A phenylalanine on a helix of the target, a polyketide cyclase from a Paracoccaceae bacterium, offers a binder its flat, nonpolar ring. The same site includes tryptophans, methionines and loops rich in aspartate.

The target sequence is: MPIEIQANVSAPVDKVWEYYTNPEHIVYWNFAADDWECTRAKSNLVPGGRFIYHMAAKDKSMGFDFEGAFTVIEANKHLAYKLDDDRNVQVLFCPQNNSKTAVKITFDPDSAHDDEFQRLGWQSILNNFKKYAEAKICD

The starting minibinder, 87 residues long, is: SRRERLKRRAARFVERFAERHGLSEEERRIALRVLYDVVEEVSKGRPVSGSVFMFISQIAAVNPRLSRLLITLVREFLEDVREELAR

The predicted pose of the binder on its target:
Amino acid sequence: MPIEIQANVSAPVDKVWEYYTNPEHIVYWNFAADDWECTRAKSNLVPGGRFIYHMAAKDKSMGFDFEGAFTVIEANKHLAYKLDDDRNVQVLFCPQNNSKTAVKITFDPDSAHDDEFQRLGWQSILNNFKKYAEAKICD
Amino acid sequence: SRRERLKRRAARFVERFAERHGLSEEERRIALRVLYDVVEEVSKGRPVSGSVFMFISQIAAVNPRLSRLLITLVREFLEDVREELAR
Repeated sequence: MPIEIQANVSAPVDKVWEYYTNPEHIVYWNFAADDWECTRAKSNLVPGGRFIYHMAAKDKSMGFDFEGAFTVIEANKHLAYKLDDDRNVQVLFCPQNNSKTAVKITFDPDSAHDDEFQRLGWQSILNNFKKYAEAKICD
Repeated sequence: SRRERLKRRAARFVERFAERHGLSEEERRIALRVLYDVVEEVSKGRPVSGSVFMFISQIAAVNPRLSRLLITLVREFLEDVREELAR
């Protein structure tokens, strides 16, 4: 069944939205482990628009595309998309105050593989996002 | 069937790979599931699914050594069965 993860980000919701949805930021946080990286990101941020993010091991031994289409875009509130294998993802942006935002992600796991590795991988990416956003807001 | 032959090859390949690299029983089961997913696509003439690589990358969050071993496993298996896949 769907898996939920979250992070509390010390940044205003409009900045959290920008850093989460803008490909120029996405390449800096969208990886599950330090020995992986996101080398390219493209998106058309409209309902039905497509995205493609390329993840690769830093030693160049492996790479794959994370791709799909947006289904809901409510700026600063709600992003949803469907992966090309029909798995749904929902991202909620909940301002806690003027400087803090809770980000909650609900996703359909790949049923072929253990849920716990998937949860930890998605949570690790979200934690990287939190770290990036908090550092970026201090620039 | 091609699929069943490749699954049997995958099982034997994992057995040898696990002995060579000292994989635990849990790691062996993960490795076998990964290769079964590889076989599912390549037996139909399709490339390895991106979802397999995504899963391997997610393992890296908690077990980087296993994640790198799984990358090696997939690459070595595909080379091992290269001739059969070319038919």

All structures and effects on binding described here are computed predictions, and none comes from an experiment.

At the start, the binder's third helix supplies most of the interface. Its Phe55, Ile59 and Val62 gather around that phenylalanine, target Phe117, while its Phe53, Met54 and Ser57 meet target Phe64. The second and fourth helices add salt bridges and hydrogen bonds. Each design is made from the best one so far, the current lead, and is compared with it.

A60H is predicted to weaken binding. Binder Ala60 only grazes target Ala33, Asp35 and Trp36, whereas histidine presses against Asp35 and Trp36 and forms a hydrogen bond to the aspartate. Elsewhere, binder Ile56 gains contact with target Met62, and binder Met54 loses target Trp122. The larger ring may shift the helix at a cost its hydrogen bond cannot repay.

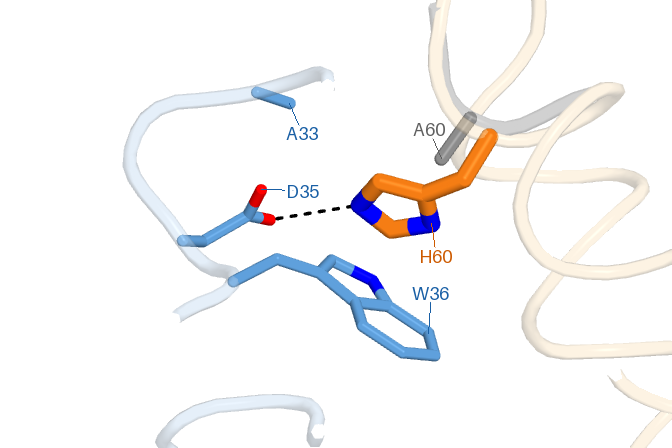
A60H beside target Ala33, Asp35 and Trp36, with the old side chain gray, the new one orange and the target's residues blue. Dashes in these pictures mark polar contacts in a single prediction; the discussion ignores those that don't recur across predictions.

The edit V62L also weakens predicted binding. Valine and leucine at this third-helix position both rest on target Phe117 and Leu120, so the contacts do not explain the loss.

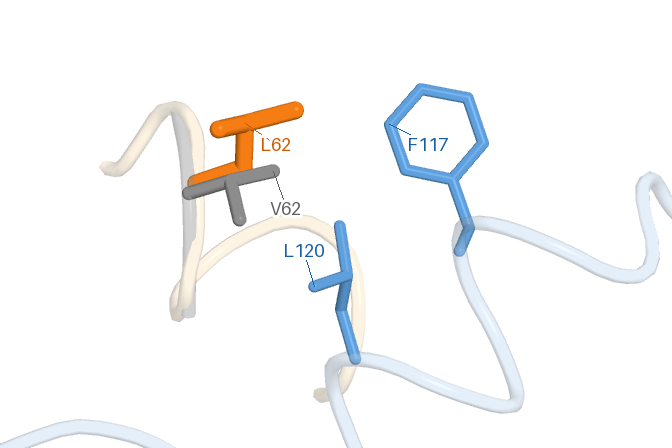
V62L with target Phe117 and Leu120.

I59K/I71L is predicted to weaken binding greatly. In the current lead, binder Ile59 lies against target Phe117, and binder Ile71, on the fourth helix, against target Ser61 and Met62. The edited binder cannot be placed reliably. Burying a lysine's charge is a plausible cause, though the two edits are not tested separately.

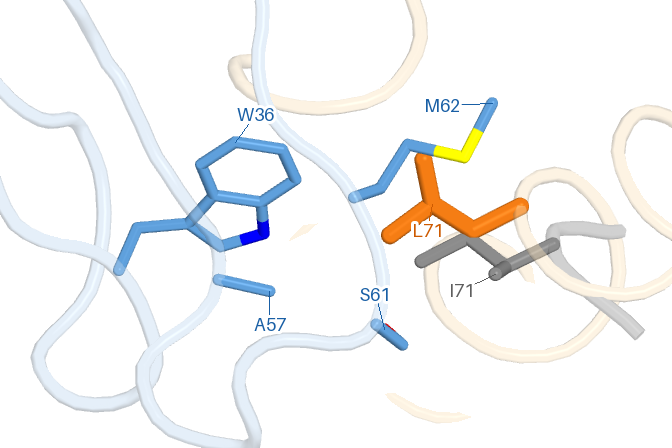
I71L with target Trp36, Ala57, Ser61 and Met62.

With S57R/A61I, predicted binding weakens sharply. Binder Ser57 sits against target Trp36 and Phe64, and binder Ala61 against target Ala32. Both replacements are much larger and may crowd the third helix off the surface, but there is no trustworthy pose to confirm this.

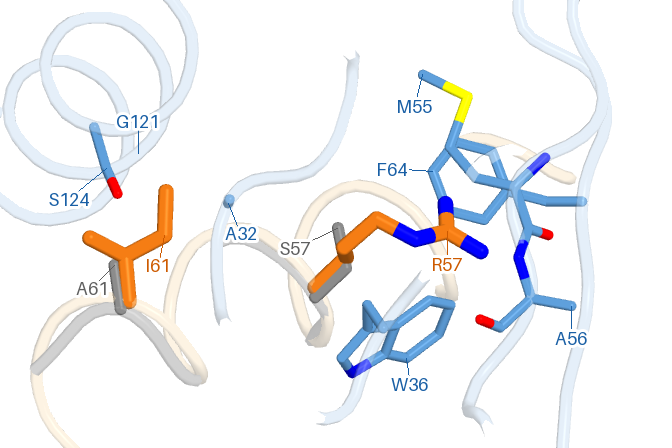
S57R/A61I laid onto the earlier design's pose, with target residues including Ala32, Trp36, Met55 and Phe64.

S51V/P64E is expected to weaken binding substantially. Binder Ser51 skims target Asp110, and valine instead sets a nonpolar group against target Asp85 and Asp110. On the fourth helix, glutamate replaces a proline that scarcely meets target Asp35, bringing like charges together. Either edit could suit these acidic loops poorly.

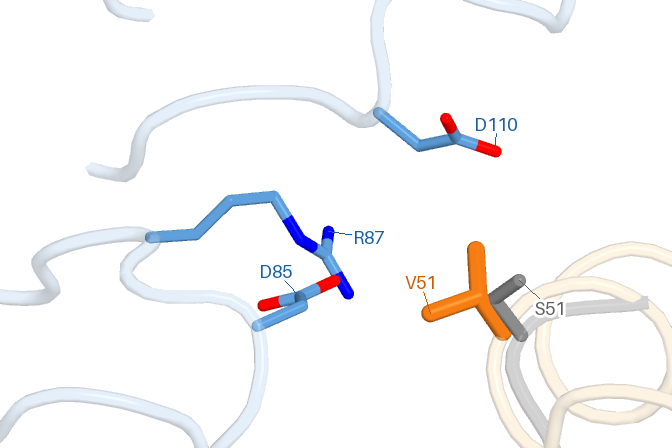
S51V with target Asp85, Arg87 and Asp110.

For R33K/D37Q/F55I/R68M, the prediction is much weaker binding. In the current lead, binder Arg33 and Arg68 form salt bridges with target Asp114 and Asp35, respectively. Binder Asp37 hydrogen-bonds to target His113, and binder Phe55 covers target His113 and Phe117. With all these positions altered, no dependable pose emerges and no single edit can be blamed.

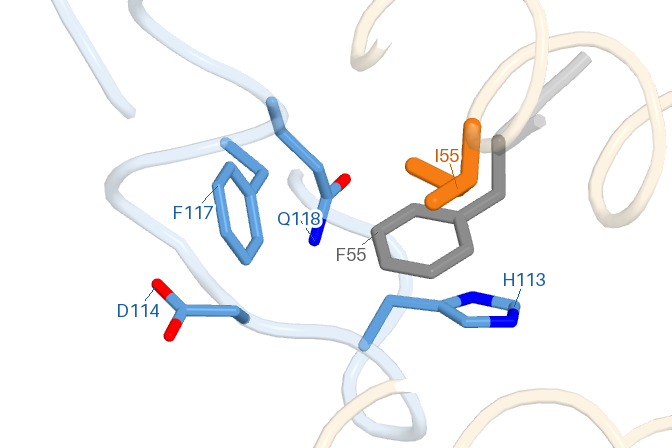
F55I with target His113, Asp114, Phe117 and Gln118.

M54Q is predicted to strengthen binding and becomes the current lead. Binder Met54 touches target Phe64, Phe66 and Trp122. Glutamine gives up the tryptophan, keeps both phenylalanines and adds a hydrogen bond to target Arg87. It probably suits this mixed surface because its methylene groups can lie on the rings while its amide meets the arginine.

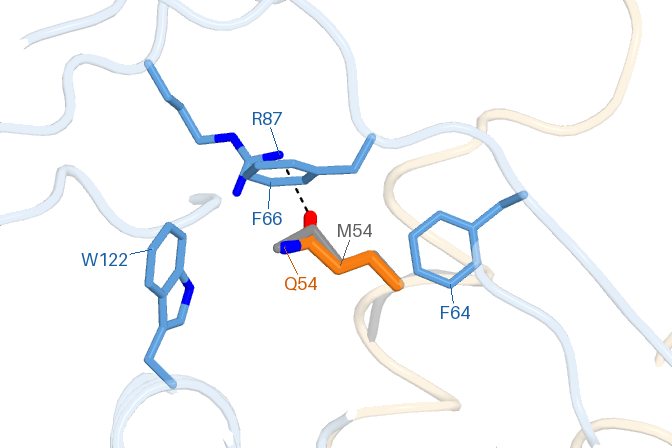
M54Q with target Phe64, Phe66, Arg87 and Trp122.

F53R/D80Y strengthens predicted binding, and both edits are carried forward. Binder Arg53 lies on target Met62 and Phe64 as phenylalanine did, something arginine's long hydrocarbon stem allows. Binder position 80, on the fourth helix, has no lasting target contact before or after, and binder Arg75 loses its hydrogen bond to the backbone of target Ser61. These contacts leave the gain unexplained.

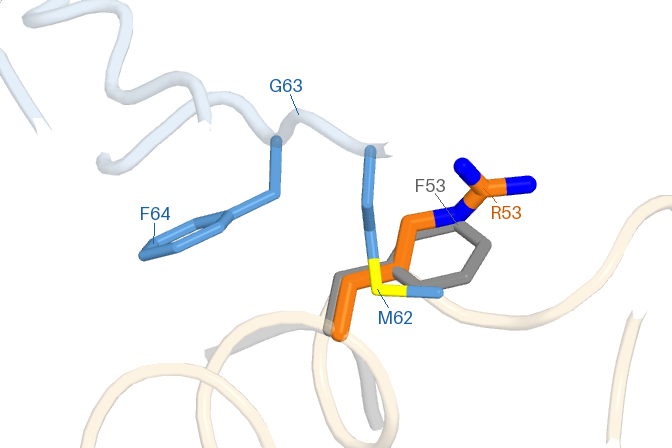
F53R with target Met62, Gly63 and Phe64.

The pair F55L/A61Y is predicted to weaken binding. The binder adopts a different pose, in which position 55 leaves target His113, Phe117 and Gln118 for Trp36. Binder Tyr61 trades alanine's contact with target Ala32 for target Met55, Phe66, Trp122 and Ile125, with a hydrogen bond to target Asn30 and a backbone hydrogen bond to target Arg87. These new contacts apparently do not make up for the arrangement they replace.

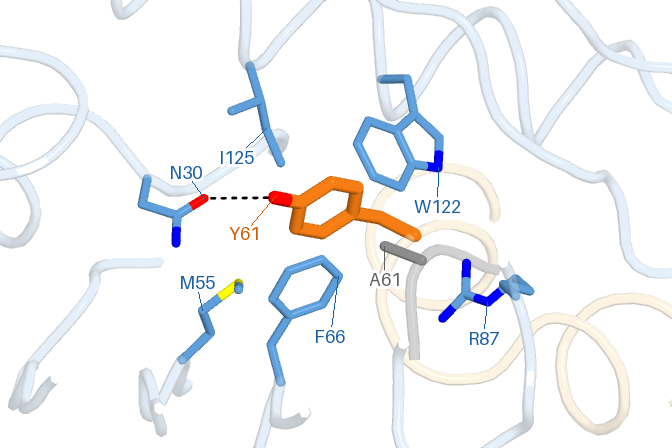
A61Y, with the old binder laid onto the new pose, among target Asn30, Met55, Phe66, Arg87, Trp122 and Ile125.

R33P/D37N/I59Q/A60M weakens modelled binding by a wide margin. Binder Pro33 loses arginine's hydrogen bond to the backbone of target Ala112, and binder Asn37 loses an already faint contact. Binder Gln59 stays on target Phe117, binder Met60 presses into target Ala33, Asp35 and Trp36, and binder Gln58 slips off target Gln118. A proline within a helix, an amide on a nonpolar ring and added bulk at position 60 could each contribute.

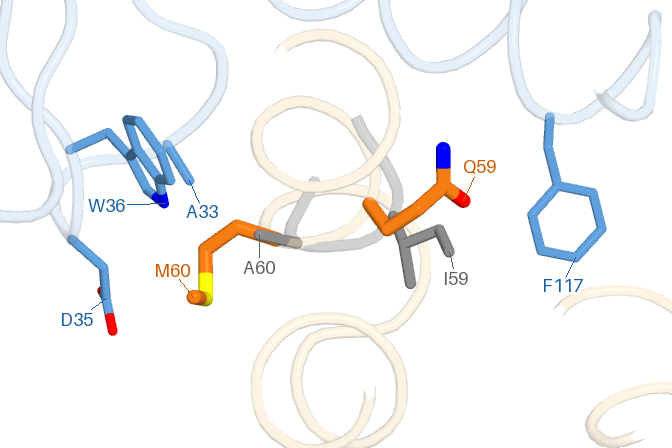
I59Q/A60M with target Ala33, Asp35, Trp36 and Phe117.

R33Y/R53K/Q58E/A61N is predicted to weaken binding. Binder Tyr33 lets go of target Ala112. Binder Lys53 and Glu58 keep their predecessors' packing and add hydrogen bonds to the target's Gly63 backbone and Trp122, respectively. Binder Asn61 leaves target Ala32 to bond with target Ser124 and the Leu120 backbone. Polar groups must shed water to form such bonds, which may be why they bring no net gain here.

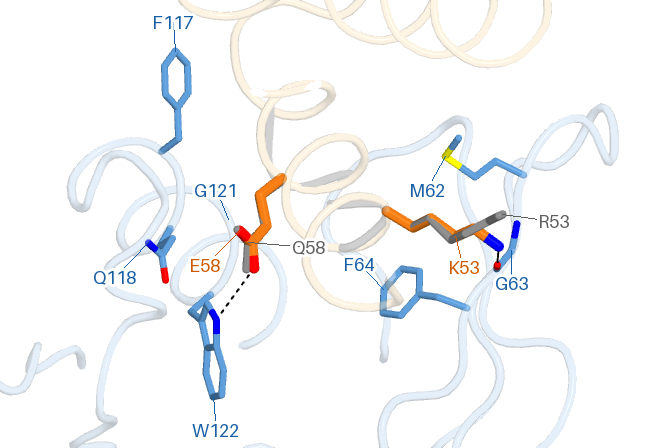
R53K/Q58E with target Met62, Gly63, Phe64, Phe117, Gln118, Gly121 and Trp122.

With G50A/S57M, binding is predicted to strengthen, and this design becomes the current lead. Binder Ala50 settles on target Phe64, which glycine hardly reaches. Binder Ser57 by now leans only on target Trp36, whereas methionine spans target Ala32, Trp36, Met55 and Phe64. A flexible nonpolar chain may fill this patch better, and alanine may also steady the helix.

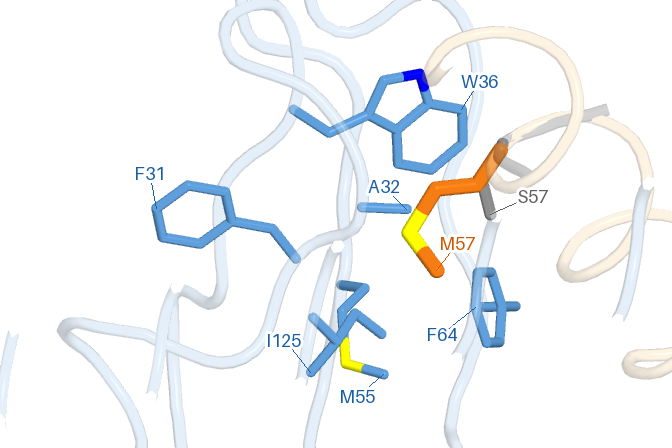
S57M with target Phe31, Ala32, Trp36, Met55, Phe64 and Ile125.

I30V/Q58L/P64K/R87Q is also expected to strengthen binding, and all four edits are kept. Binder Leu58 retains glutamine's contacts with target Gln118 and Gly121 and adds Trp122, a natural partner for a nonpolar side chain. Binder Lys64, where proline had no steady partner, forms a salt bridge with target Asp34 and touches Asp35. Binder Val30 draws back from target Phe117, binder Ala50 loses its hold on target Phe64, and the binder's terminal position 87 stays out of the interface. This design alone cannot apportion the credit.

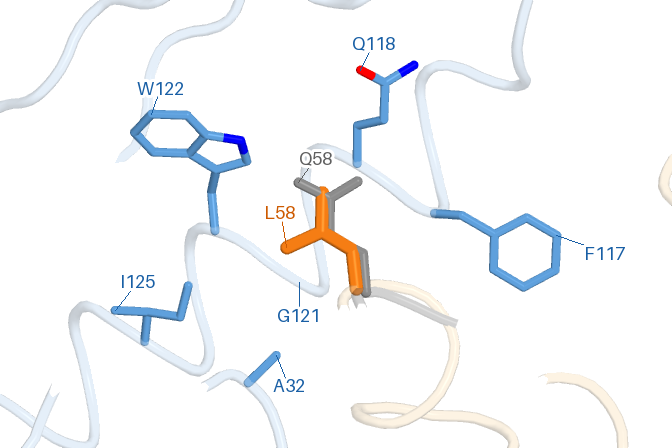
Q58L with target Ala32, Phe117, Gln118, Gly121, Trp122 and Ile125.

F55P/L58F is predicted to weaken binding. Binder Phe58 has the same partners as leucine, but binder Pro55 keeps only target His113, losing Phe117 and Gln118. Binder Ser51 swaps its hydrogen bond to target Asp110 for a backbone one to target His113. Binder Ala50 regains target Phe64, and binder Glu26 and Asp37 move clear of like charges. Lost aromatic packing or a distorted helix may outweigh those benefits.

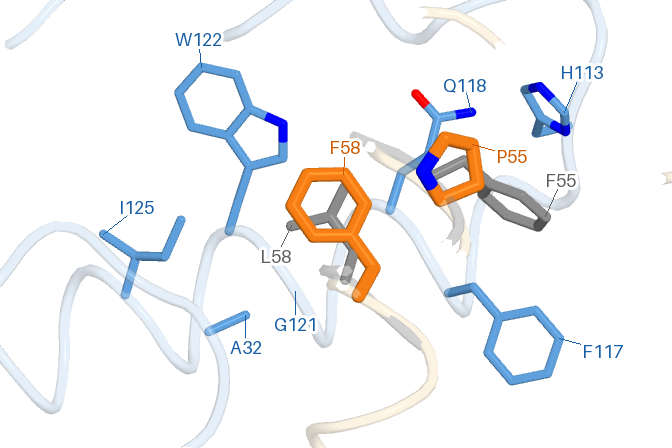
F55P/L58F with target residues including His113, Phe117, Gln118, Gly121 and Trp122.

D37A/M57S leaves predicted binding about the same, so the current lead stands. Binder Ala37 gives up a hydrogen bond to target His113 but also escapes the like charge of target Asp110. Binder Ser57 keeps target Trp36 and Phe64 while losing Ala32 and Met55. The edits may offset each other, or methionine may matter less than its contacts suggest.

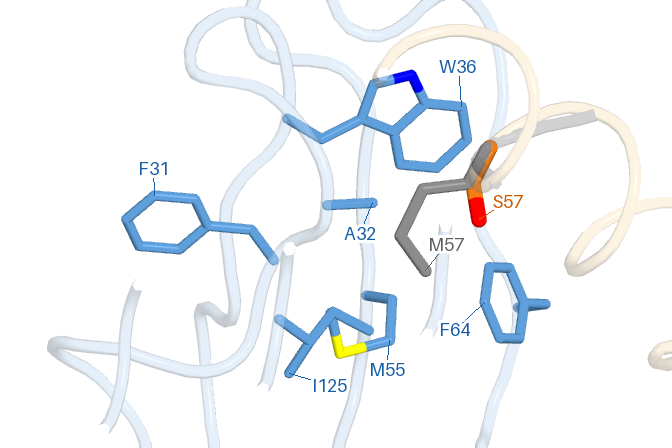
M57S with target Phe31, Ala32, Trp36, Met55, Phe64 and Ile125.

F55N/L58T/A60P/L66T is predicted to weaken binding severely. In the current lead, binder Phe55 and Leu58 together cover target His113, Phe117, Gln118, Gly121 and Trp122. Binder Ala60 brushes target Ala33, Asp35 and Trp36, and binder Leu66 just reaches target Phe117. The edited binder finds no reliable placement. Small polar side chains may fail to cover this surface, and proline may disrupt the third helix, but their effects cannot be separated.

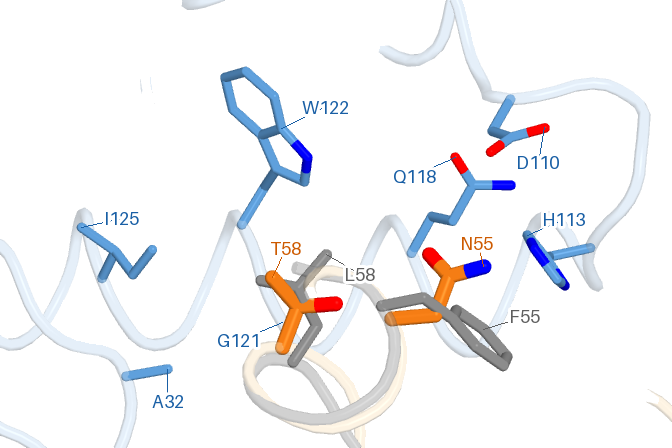
F55N/L58T with target Ala32, Asp110, His113, Gln118, Gly121, Trp122 and Ile125.

K64A makes essentially no difference to predicted binding and is not adopted. Alanine removes both the salt bridge to target Asp34 and the contact with target Asp35. The lysine's charge pairing therefore seems to add little, as is common where water competes for the charges.

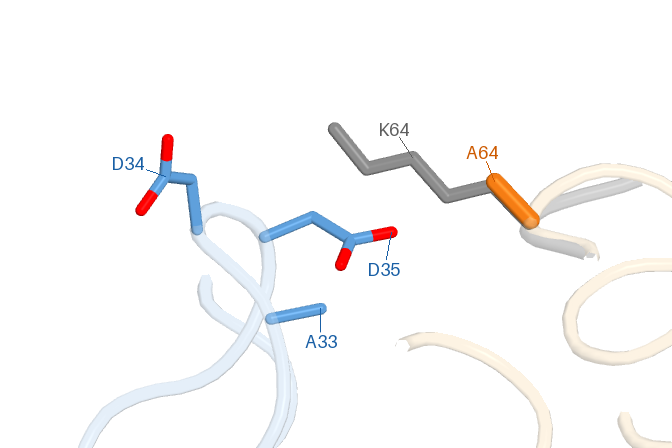
K64A with target Ala33, Asp34 and Asp35.

The best design overall is the current lead, which carries I30V/G50A/F53R/M54Q/S57M/Q58L/P64K/D80Y/R87Q. It is predicted to bind far more strongly than the starting minibinder, and its interface is modelled with confidence.

Its sequence is: SRRERLKRRAARFVERFAERHGLSEEERRVALRVLYDVVEEVSKGRPVSASVRQFIMLIAAVNKRLSRLLITLVREFLEYVREELAQ

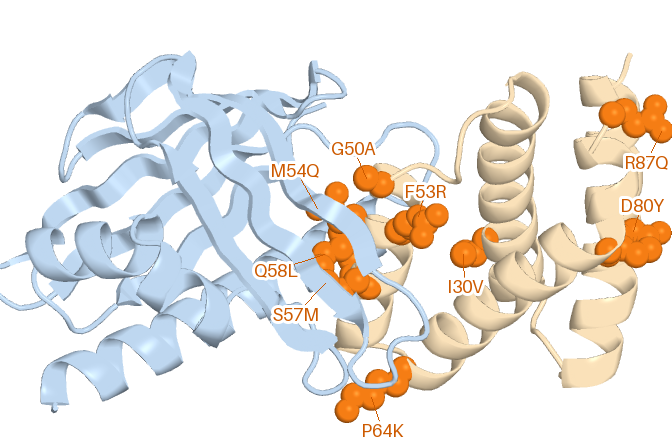
The whole final complex, with the target pale blue, the binder pale orange and the side chains that differ from the start as orange spheres.

Against this target, the predictions favor an unbroken third helix that lays nonpolar side chains on the target helix bearing Phe117 and Trp122. In the binder, this means phenylalanine at 55, leucine at 58, isoleucine at 59 and valine rather than leucine at 62. Around target Phe64 they favor side chains of mixed character. Binder Gln54, the only gain traced to a single edit, lies on the aromatic rings while bonding to target Arg87, and arginine is accommodated at binder position 53. Methionine fills the patch beside binder position 57, although a design with serine there does about as well.

Toward the acidic loops, the favored designs keep binder Ser51 near target Asp110 and binder Arg68 paired with target Asp35, while the salt bridge from binder position 64 appears dispensable. They also keep binder Ile71 on target Met62 and small alanines at binder positions 60 and 61. The predictions argue against enlarging those alanines, putting polar side chains at 55 or 59, placing proline within the contacting helices, or bringing an acidic side chain up to target Asp35. Most of these cautions come from designs with several edits, so they are less certain than the predicted losses from A60H and V62L alone.